# Tuning a minibinder against a Bacteroidota GNAT acetyltransferase

The target is a GNAT family N-acetyltransferase from Bacteroidota, possibly one domain of a larger protein. The site spans its C-terminal strands, the neighbouring helices and the groove between them.

Target sequence: METIKPLNNISFSSIFSAFNKAFEDYEMQLNKNELHTMLRRRGFVPELSFGAFENKKLIAFTFNGIGFYNNIKTAYDTGTGTLKEYRGQGLATKIFKHSIPFLKKANVTQYLLEVLQHNPKAVSVYKNLGFEVSREFNYFSKL

Starting 64-residue binder: VEEYEPVASGYRVVATLDEFERMLDEFEANGDAEEVDDALRKFPPDPNYREEPDPNPPQFPGAQ

This is the structural model for those sequences.
């Protein structure tokens, strides 16, 4: 039904549209410029980022940045989302699995992400996926 | 002077790709993958938020 493929031939407007829809009910939202800035700051590589498509509609995605952590070539998950009507099908897991051979071909050996502590289910799921906590930190916003 | 207030705390988590791949396979084999799409939705609160200083930040050569 769905097809998983890299994001390098997908317009940024289409990426933002899917992002905006996937997070419309989230506690935080980013506008298009803010999303662009966030992705660039975190090393976004569209050729190594992946999405699930149904009839050319981007319905789920993982944005990967490429860099180094502790001198190890590392992929950074700078965003993961699934449109609400498509949740419950395991698309996030399928996208992660699809991406790993490509990341290995790019000499990546480590995967890194940051998740908010107030979402304890997400932290538990990543720990069950073999992740270990490397840092605990606070975010601050302008009053 | 602008004031800031704490809004959230977070975890940085890390895995080897080999371990992540192995655990993803187990997730699907056990039927766990379908329930996590919502739980895994995330993005960092950039760019309008500040983290506390990071003594060991990840490096993104060529980031713009």
């Amino acid at each position: 039904m769905e097809t998983i493929k890299p994001l390098n031939n997908i317009s940024f407007s289409s990426i933002f549209s899917a992002f905006n829809k996937a997070f419309e009910d989230y506690e935080m939202q980013l506008n298009k410029n803010e999303l662009h800035t966030m992705l660039r700051r975190r090393g976004f590589v569209p050729e190594l980022s992946f999405g699930a498509f149904e009839n050319k509609k981007l319905i789920a995605f993982t944005f990967n940045g490429i860099g180094f952590y502790n001198n190890i070539k590392t992929a950074y998950d700078t965003g993961t989302g699934t449109l609400k009507e498509y949740r419950g099908q395991g698309l996030a897991t399928k996208i992660f699995k699809h991406s790993i051979p490509f990341l290995k071909k790019a000499n990546v050996t480590q995967y890194l992400l940051e998740v908010l502590q107030h979402n304890p289910k997400a932290v538990s799921v990543y720990k069950n996926l073999g992740f270990e906590v490397s840092r605990e930190f606070n975010y601050f916003s302008k009053l | 002077v602008e004031e800031y207030e704490p809004v959230a705390s977070g975890y940085r988590v890390v895995a080897t790709l080999d371990e992540f791949e192995r655990m993803l396979d187990e997730f699907e084999a056990n039927g766990d993958a379908e329930e996590v799409d919502d739980a895994l939705r995330k993005f960092p609160p950039d760019p309008n938020y500040r983290e506390e200083p990071d003594p060991n930040p990840p490096q993104f050569p060529g980031a713009q």

All structures and binding effects here came from computation, not measurement. Every substitution was in the binder, and each mutant was built on and compared with the running best, which changed only where noted.

## 1. E34A and E52D

Once E34A and E52D were made, the predicted interaction stayed about the same. A34 gave up contact with target Q89, while the shorter D52 kept its hydrogen bonds to target R135 and N138.

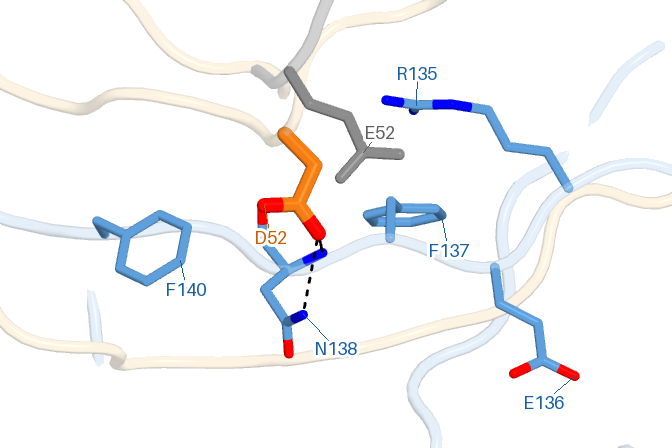
E52D near target R135, F137 and N138, with the old side chain gray, the new one orange and target residues blue. These views use one predicted model apiece and draw its polar contacts as dashes; only those that persist from model to model count as bonds in the text.

## 2. F20Y and E34R

Think of F20Y with E34R as neutral for predicted binding. Y20 lost target I100 but stayed against F96, Y111, L129 and F131, so that hydrophobic patch apparently tolerated a hydroxyl. R34 only grazed the target.

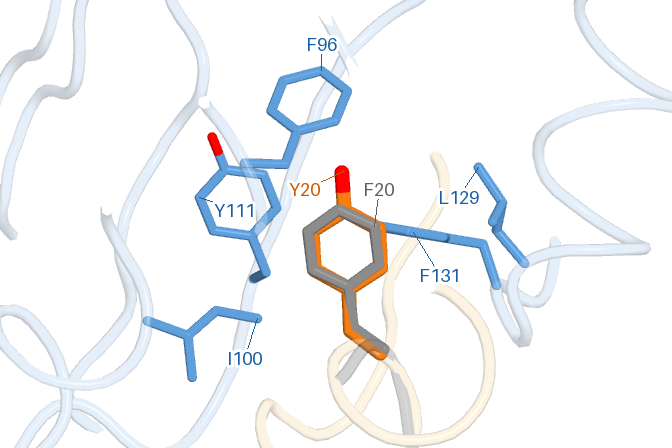
F20Y among target F96, I100, Y111, L129 and F131.

## 3. E3V and E52D

When E3V and E52D were applied, modelled binding was essentially unchanged. V3 kept the backbone hydrogen bond to target L143, which needs no particular side chain, and D52 again held target N138.

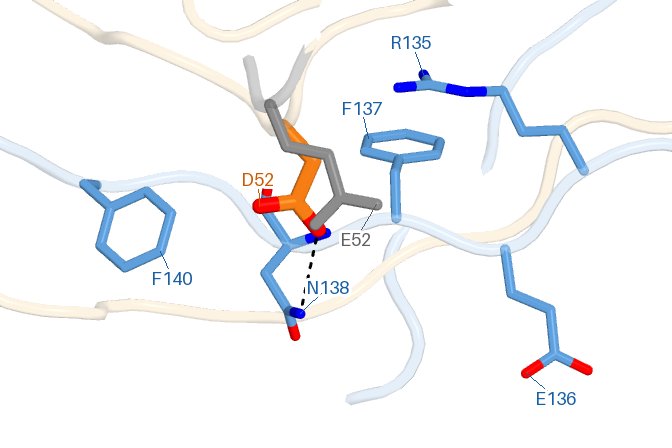
E52D beside target R135, F137 and N138.

## 4. G10A and N56M

With G10A and N56M in place, recognition was predicted to continue unaltered. The new methyl of A10 reached target L116 and Y139, but M56 forfeited a hydrogen bond to target N70. Gain and loss may have cancelled.

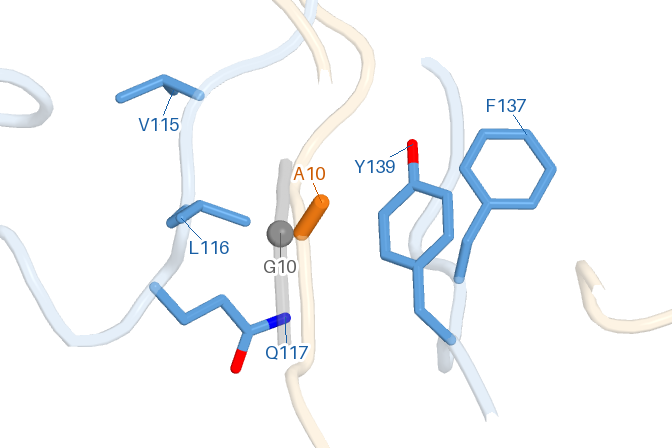
G10A near target L116, F137 and Y139.

## 5. A15Y and T16L

Once A15Y and T16L went in, the computed interaction was preserved. Y15 added contact with target L113 while binder V13 lost it, suggesting an even trade. Position 16 remained at the fringe of the interface.

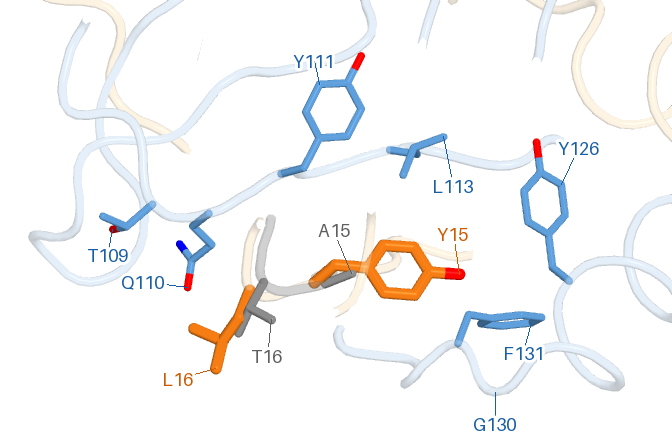
A15Y and T16L near target T109, Q110, L113 and F131.

## 6. Y49Q and P58L

Y49Q with P58L amounted to a neutral change in predicted binding. Q49 let go of target S141, while L58 added target Y76 to the Y69 and L112 that proline had touched, a natural setting for leucine.

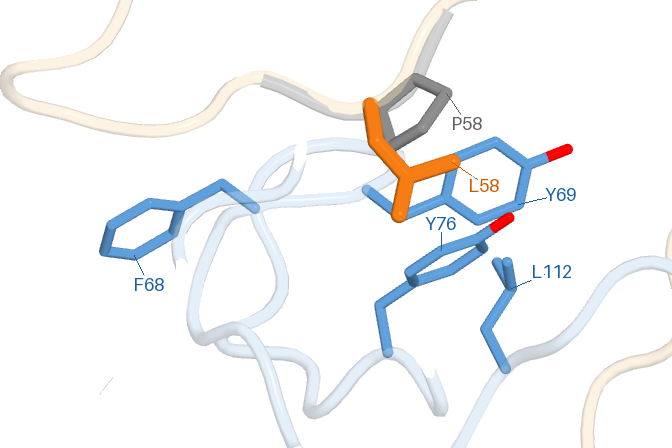
P58L beside target Y69, Y76 and L112.

## 7. G10A

When G10A was applied alone, modelled binding strengthened, and this became the running best. Alanine kept the backbone bond to target F137 and nestled against L116, F137 and Y139, probably filling space that glycine left empty. In hindsight, N56M may have masked this gain in mutant 4.

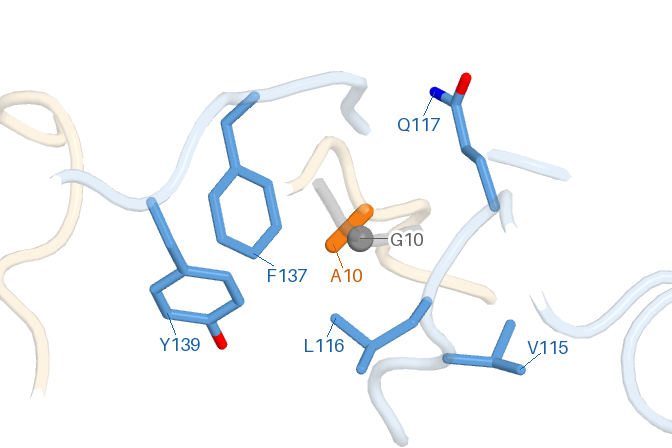
G10A with target L116, F137 and Y139.

## 8. A8G and E51R

With A8G and E51R, predicted recognition improved, and both were carried forward. G8 kept its backbone bond to target Y139. E51 had paired with target R135 but sat near the like-charged E114; R51 instead paired with E114, at the price of lying near target R42 and R135. Binder R12 lost its own bridge to E114, and neither substitution could be credited separately.

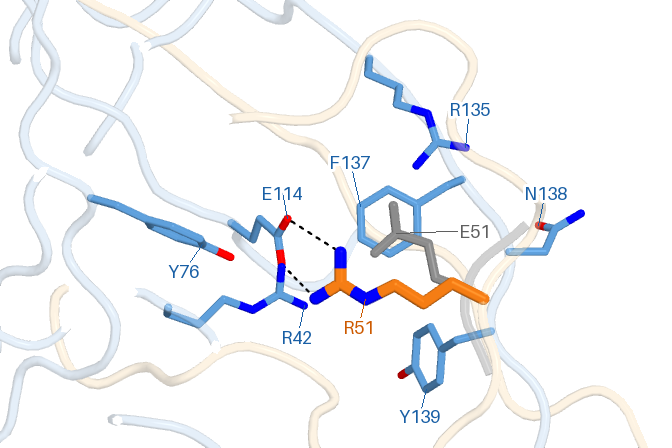
E51R among target R42, E114, R135 and F137.

## 9. G8A and K42Q

Once G8A and K42Q were made, the predicted interaction was undermined. Q42 replaced the salt bridge to target D77 with a hydrogen bond and lost contact with L113 and Y126. A8 bonded as glycine had, but it reversed part of the previous step, so either change could have been responsible.

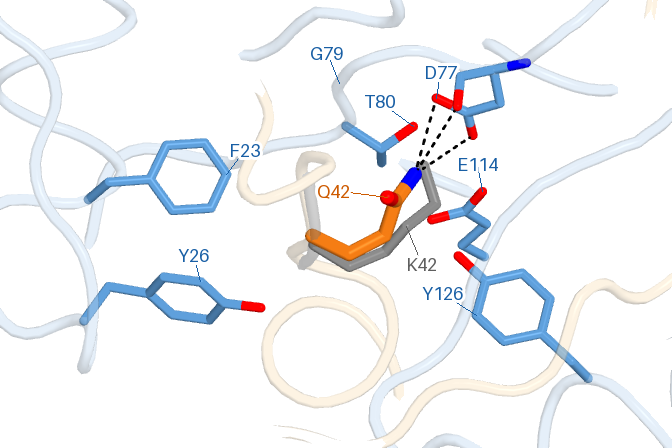
K42Q near target D77, T80 and Y126.

## 10. V14A and L17N

Think of V14A with L17N as a large downgrade to predicted binding. A14 no longer reached target Y69, L112 or S134, and polar N17 withdrew from target I100, L103, K104 and Y111. The backbone bonds at both positions survived, so lost hydrophobic packing was the likely cost.

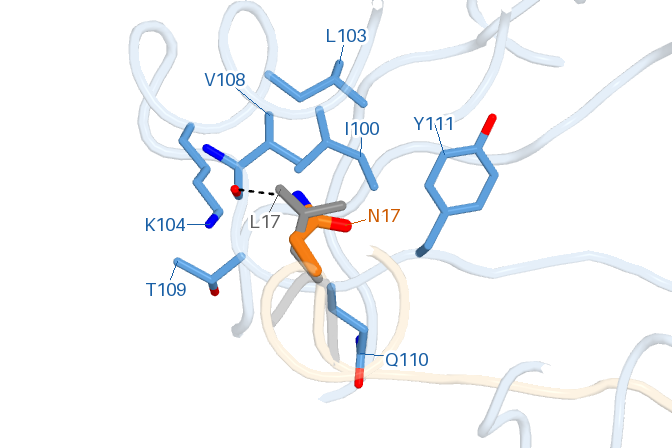
L17N near target I100, L103, V108 and Y111.

## 11. A15T and K42G

When A15T and K42G were applied, modelled binding held level. T15 added a hydrogen bond to the backbone of target G130, and G42 kept only its backbone bond to target T80. Unless T15 compensated, the bridge to target D77 mattered little.

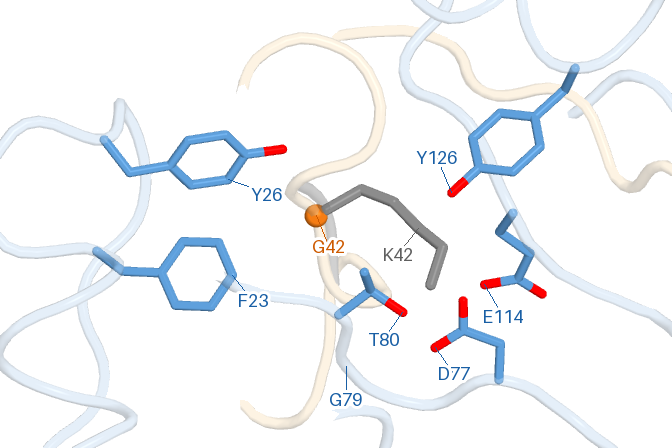
K42G near target D77, T80 and Y126.

## 12. Y4K and E52K

With Y4K and E52K, predicted recognition deteriorated sharply. Y4 had lain across target F140, S141 and K142, whereas K4 just brushed S141, and binder E2 and E3 also lost contacts. K52 shed the hydrogen bonds to target R135 and N138. Repulsion from target K142 and R135 may have contributed, though the two lysines' effects could not be separated.

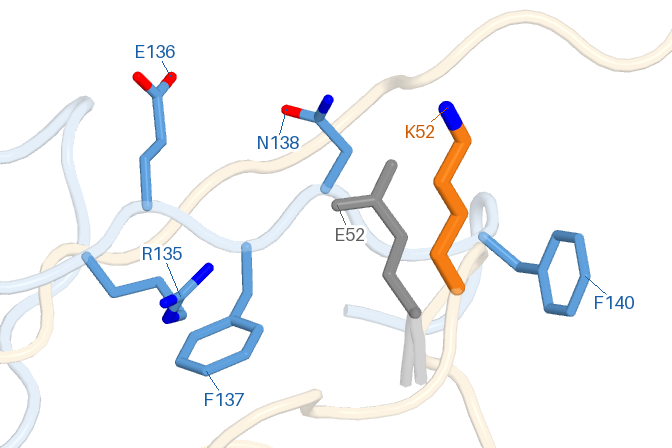
E52K near target R135, F137 and N138.

## 13. G8I

Once G8I was made, the computed interaction weakened. I8 gained contact with target H118, but binder E2, E3 and Y4 lost contacts with the target's C-terminal end. A branched side chain may have shifted the strand, consistent with the better results for glycine here.

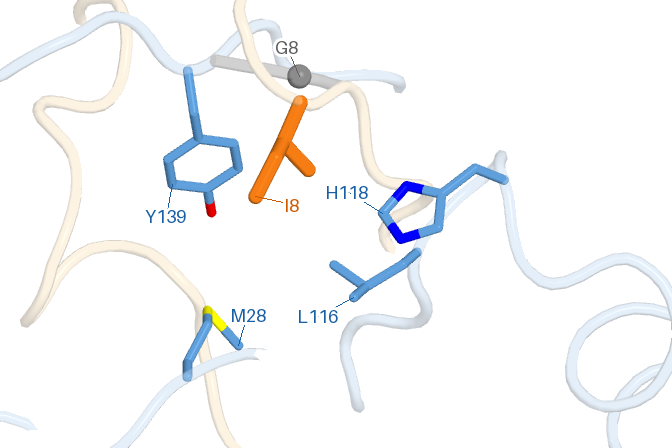
G8I near target L116, H118 and Y139.

## 14. P57S

P57S counted as neutral for predicted binding. Proline and serine both merely skimmed target Y69, so there was probably little to gain or lose.

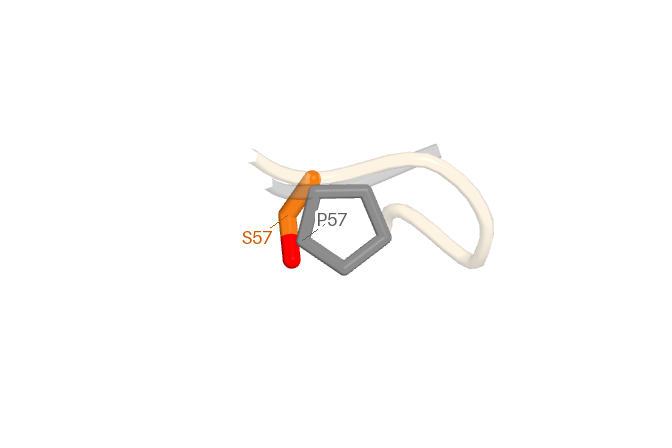
P57S, with no target residue close enough to be drawn.

## 15. Y4W

When Y4W was applied, modelled binding remained much as before. Tryptophan covered target F140, S141 and K142 as tyrosine had, suggesting that either aromatic ring suited this surface.

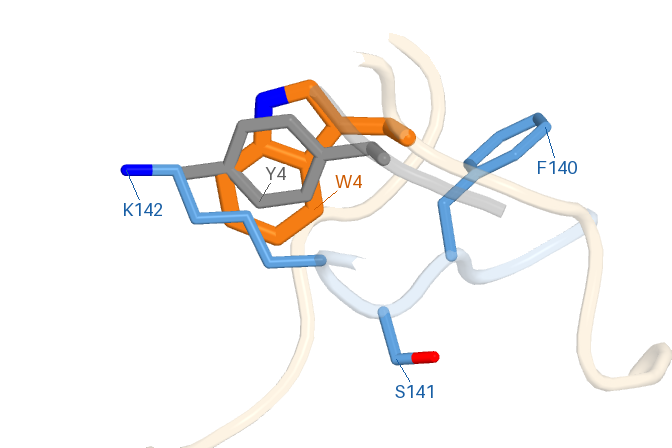
Y4W against target F140, S141 and K142.

## 16. F27L and R41M

With F27L and R41M, recognition was expected to stay about the same. L27 exchanged target V125, N128 and L129 for T93. M41 lost the salt bridge to target D25, but escaped a like charge at R87 and added packing on Y26 and G81, perhaps balancing the loss.

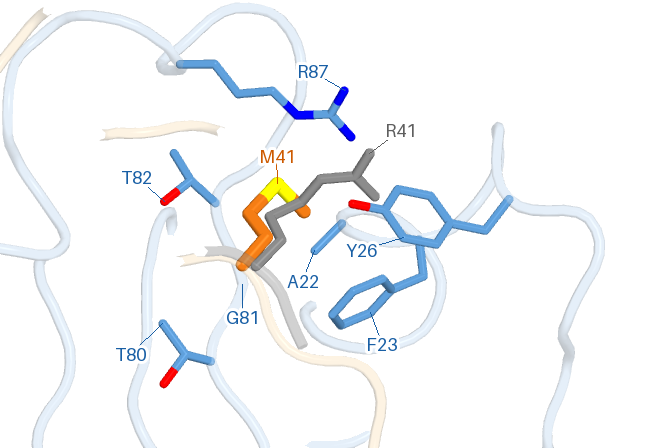
R41M among target F23, Y26, G81 and R87.

## 17. A39Q and P58E

Once A39Q and P58E went in, the predicted interaction weakened. Q39 touched target V125 instead of K121, and E58 made no lasting contact where proline had rested on target Y69. A charge plausibly suited that aromatic surface less than proline or leucine, but Q39 may have shared the blame.

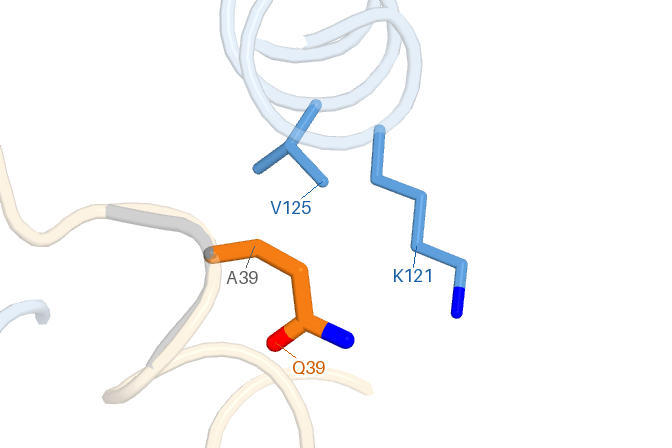
A39Q near target K121 and V125.

## 18. F27W

Think of F27W as a downgrade to predicted binding. W27 kept target V125 and L129 but lost N128, and binder L17 lost target Y111. Leucine had also given up N128 in mutant 16 without a net penalty, so the indole's bulk was the likelier problem.

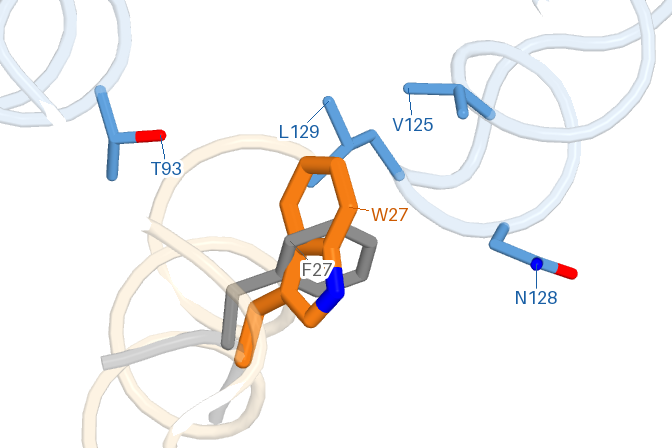
F27W near target V125, N128 and L129.

## 19. K42T and N48P

When K42T and N48P were applied, modelled binding strengthened, and both were kept. T42 gave up target D77, retained the backbone bond to T80 and gained a hydrogen bond to the backbone of E114. P48 lost a hydrogen bond to target E34 but still rested against it, and may have stiffened the loop. Their separate contributions remained unknown.

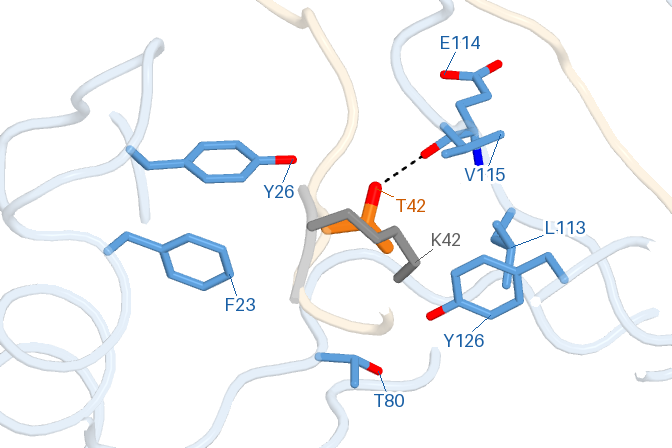
K42T near target T80, L113 and E114.

## What this target wants from a binder

The overall best was mutant 19, carrying A8G, G10A, K42T, N48P and E51R, and it was predicted to bind far better than the starting design.

Final sequence: VEEYEPVGSAYRVVATLDEFERMLDEFEANGDAEEVDDALRTFPPDPPYRREPDPNPPQFPGAQ

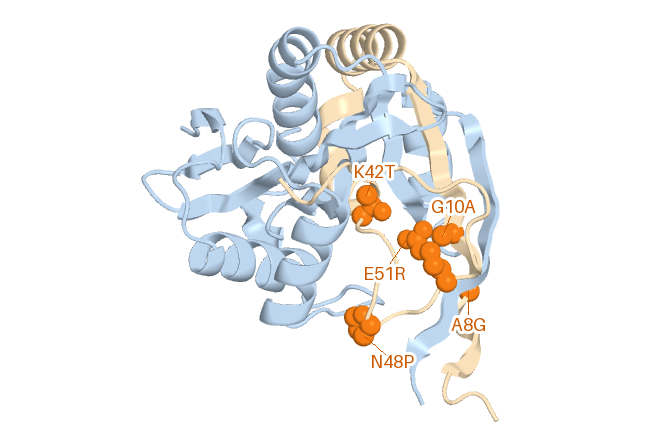
The whole final complex, with the target pale blue, the binder pale orange and side chains that differ from the start as orange spheres.

The predictions favored a binder strand hydrogen-bonded to the target's C-terminal strands, with an aromatic ring at position 4, glycine at 8 and alanine at 10. They also favored hydrophobic bulk at V14, against target Y69 and L112, and at L17, against target I100, L103 and Y111. Binder position 20 accepted phenylalanine or tyrosine, while 27 preferred phenylalanine to tryptophan.

In the binder's long loop, the models favored an acid at 52 for hydrogen bonding to target N138 and a nonpolar residue at 58 against target Y69. Arginine at 51, and threonine at 42 with proline at 48, belonged to improved designs, though none was tested alone. The bridge to target D77 looked dispensable. Binder D37 and F43 made extensive contacts but were never varied.

The clearest single changes to avoid were isoleucine at 8 and tryptophan at 27. The largest predicted losses came from stripping hydrophobic packing at 14 and 17 together, and from placing lysines at both 4 and 52.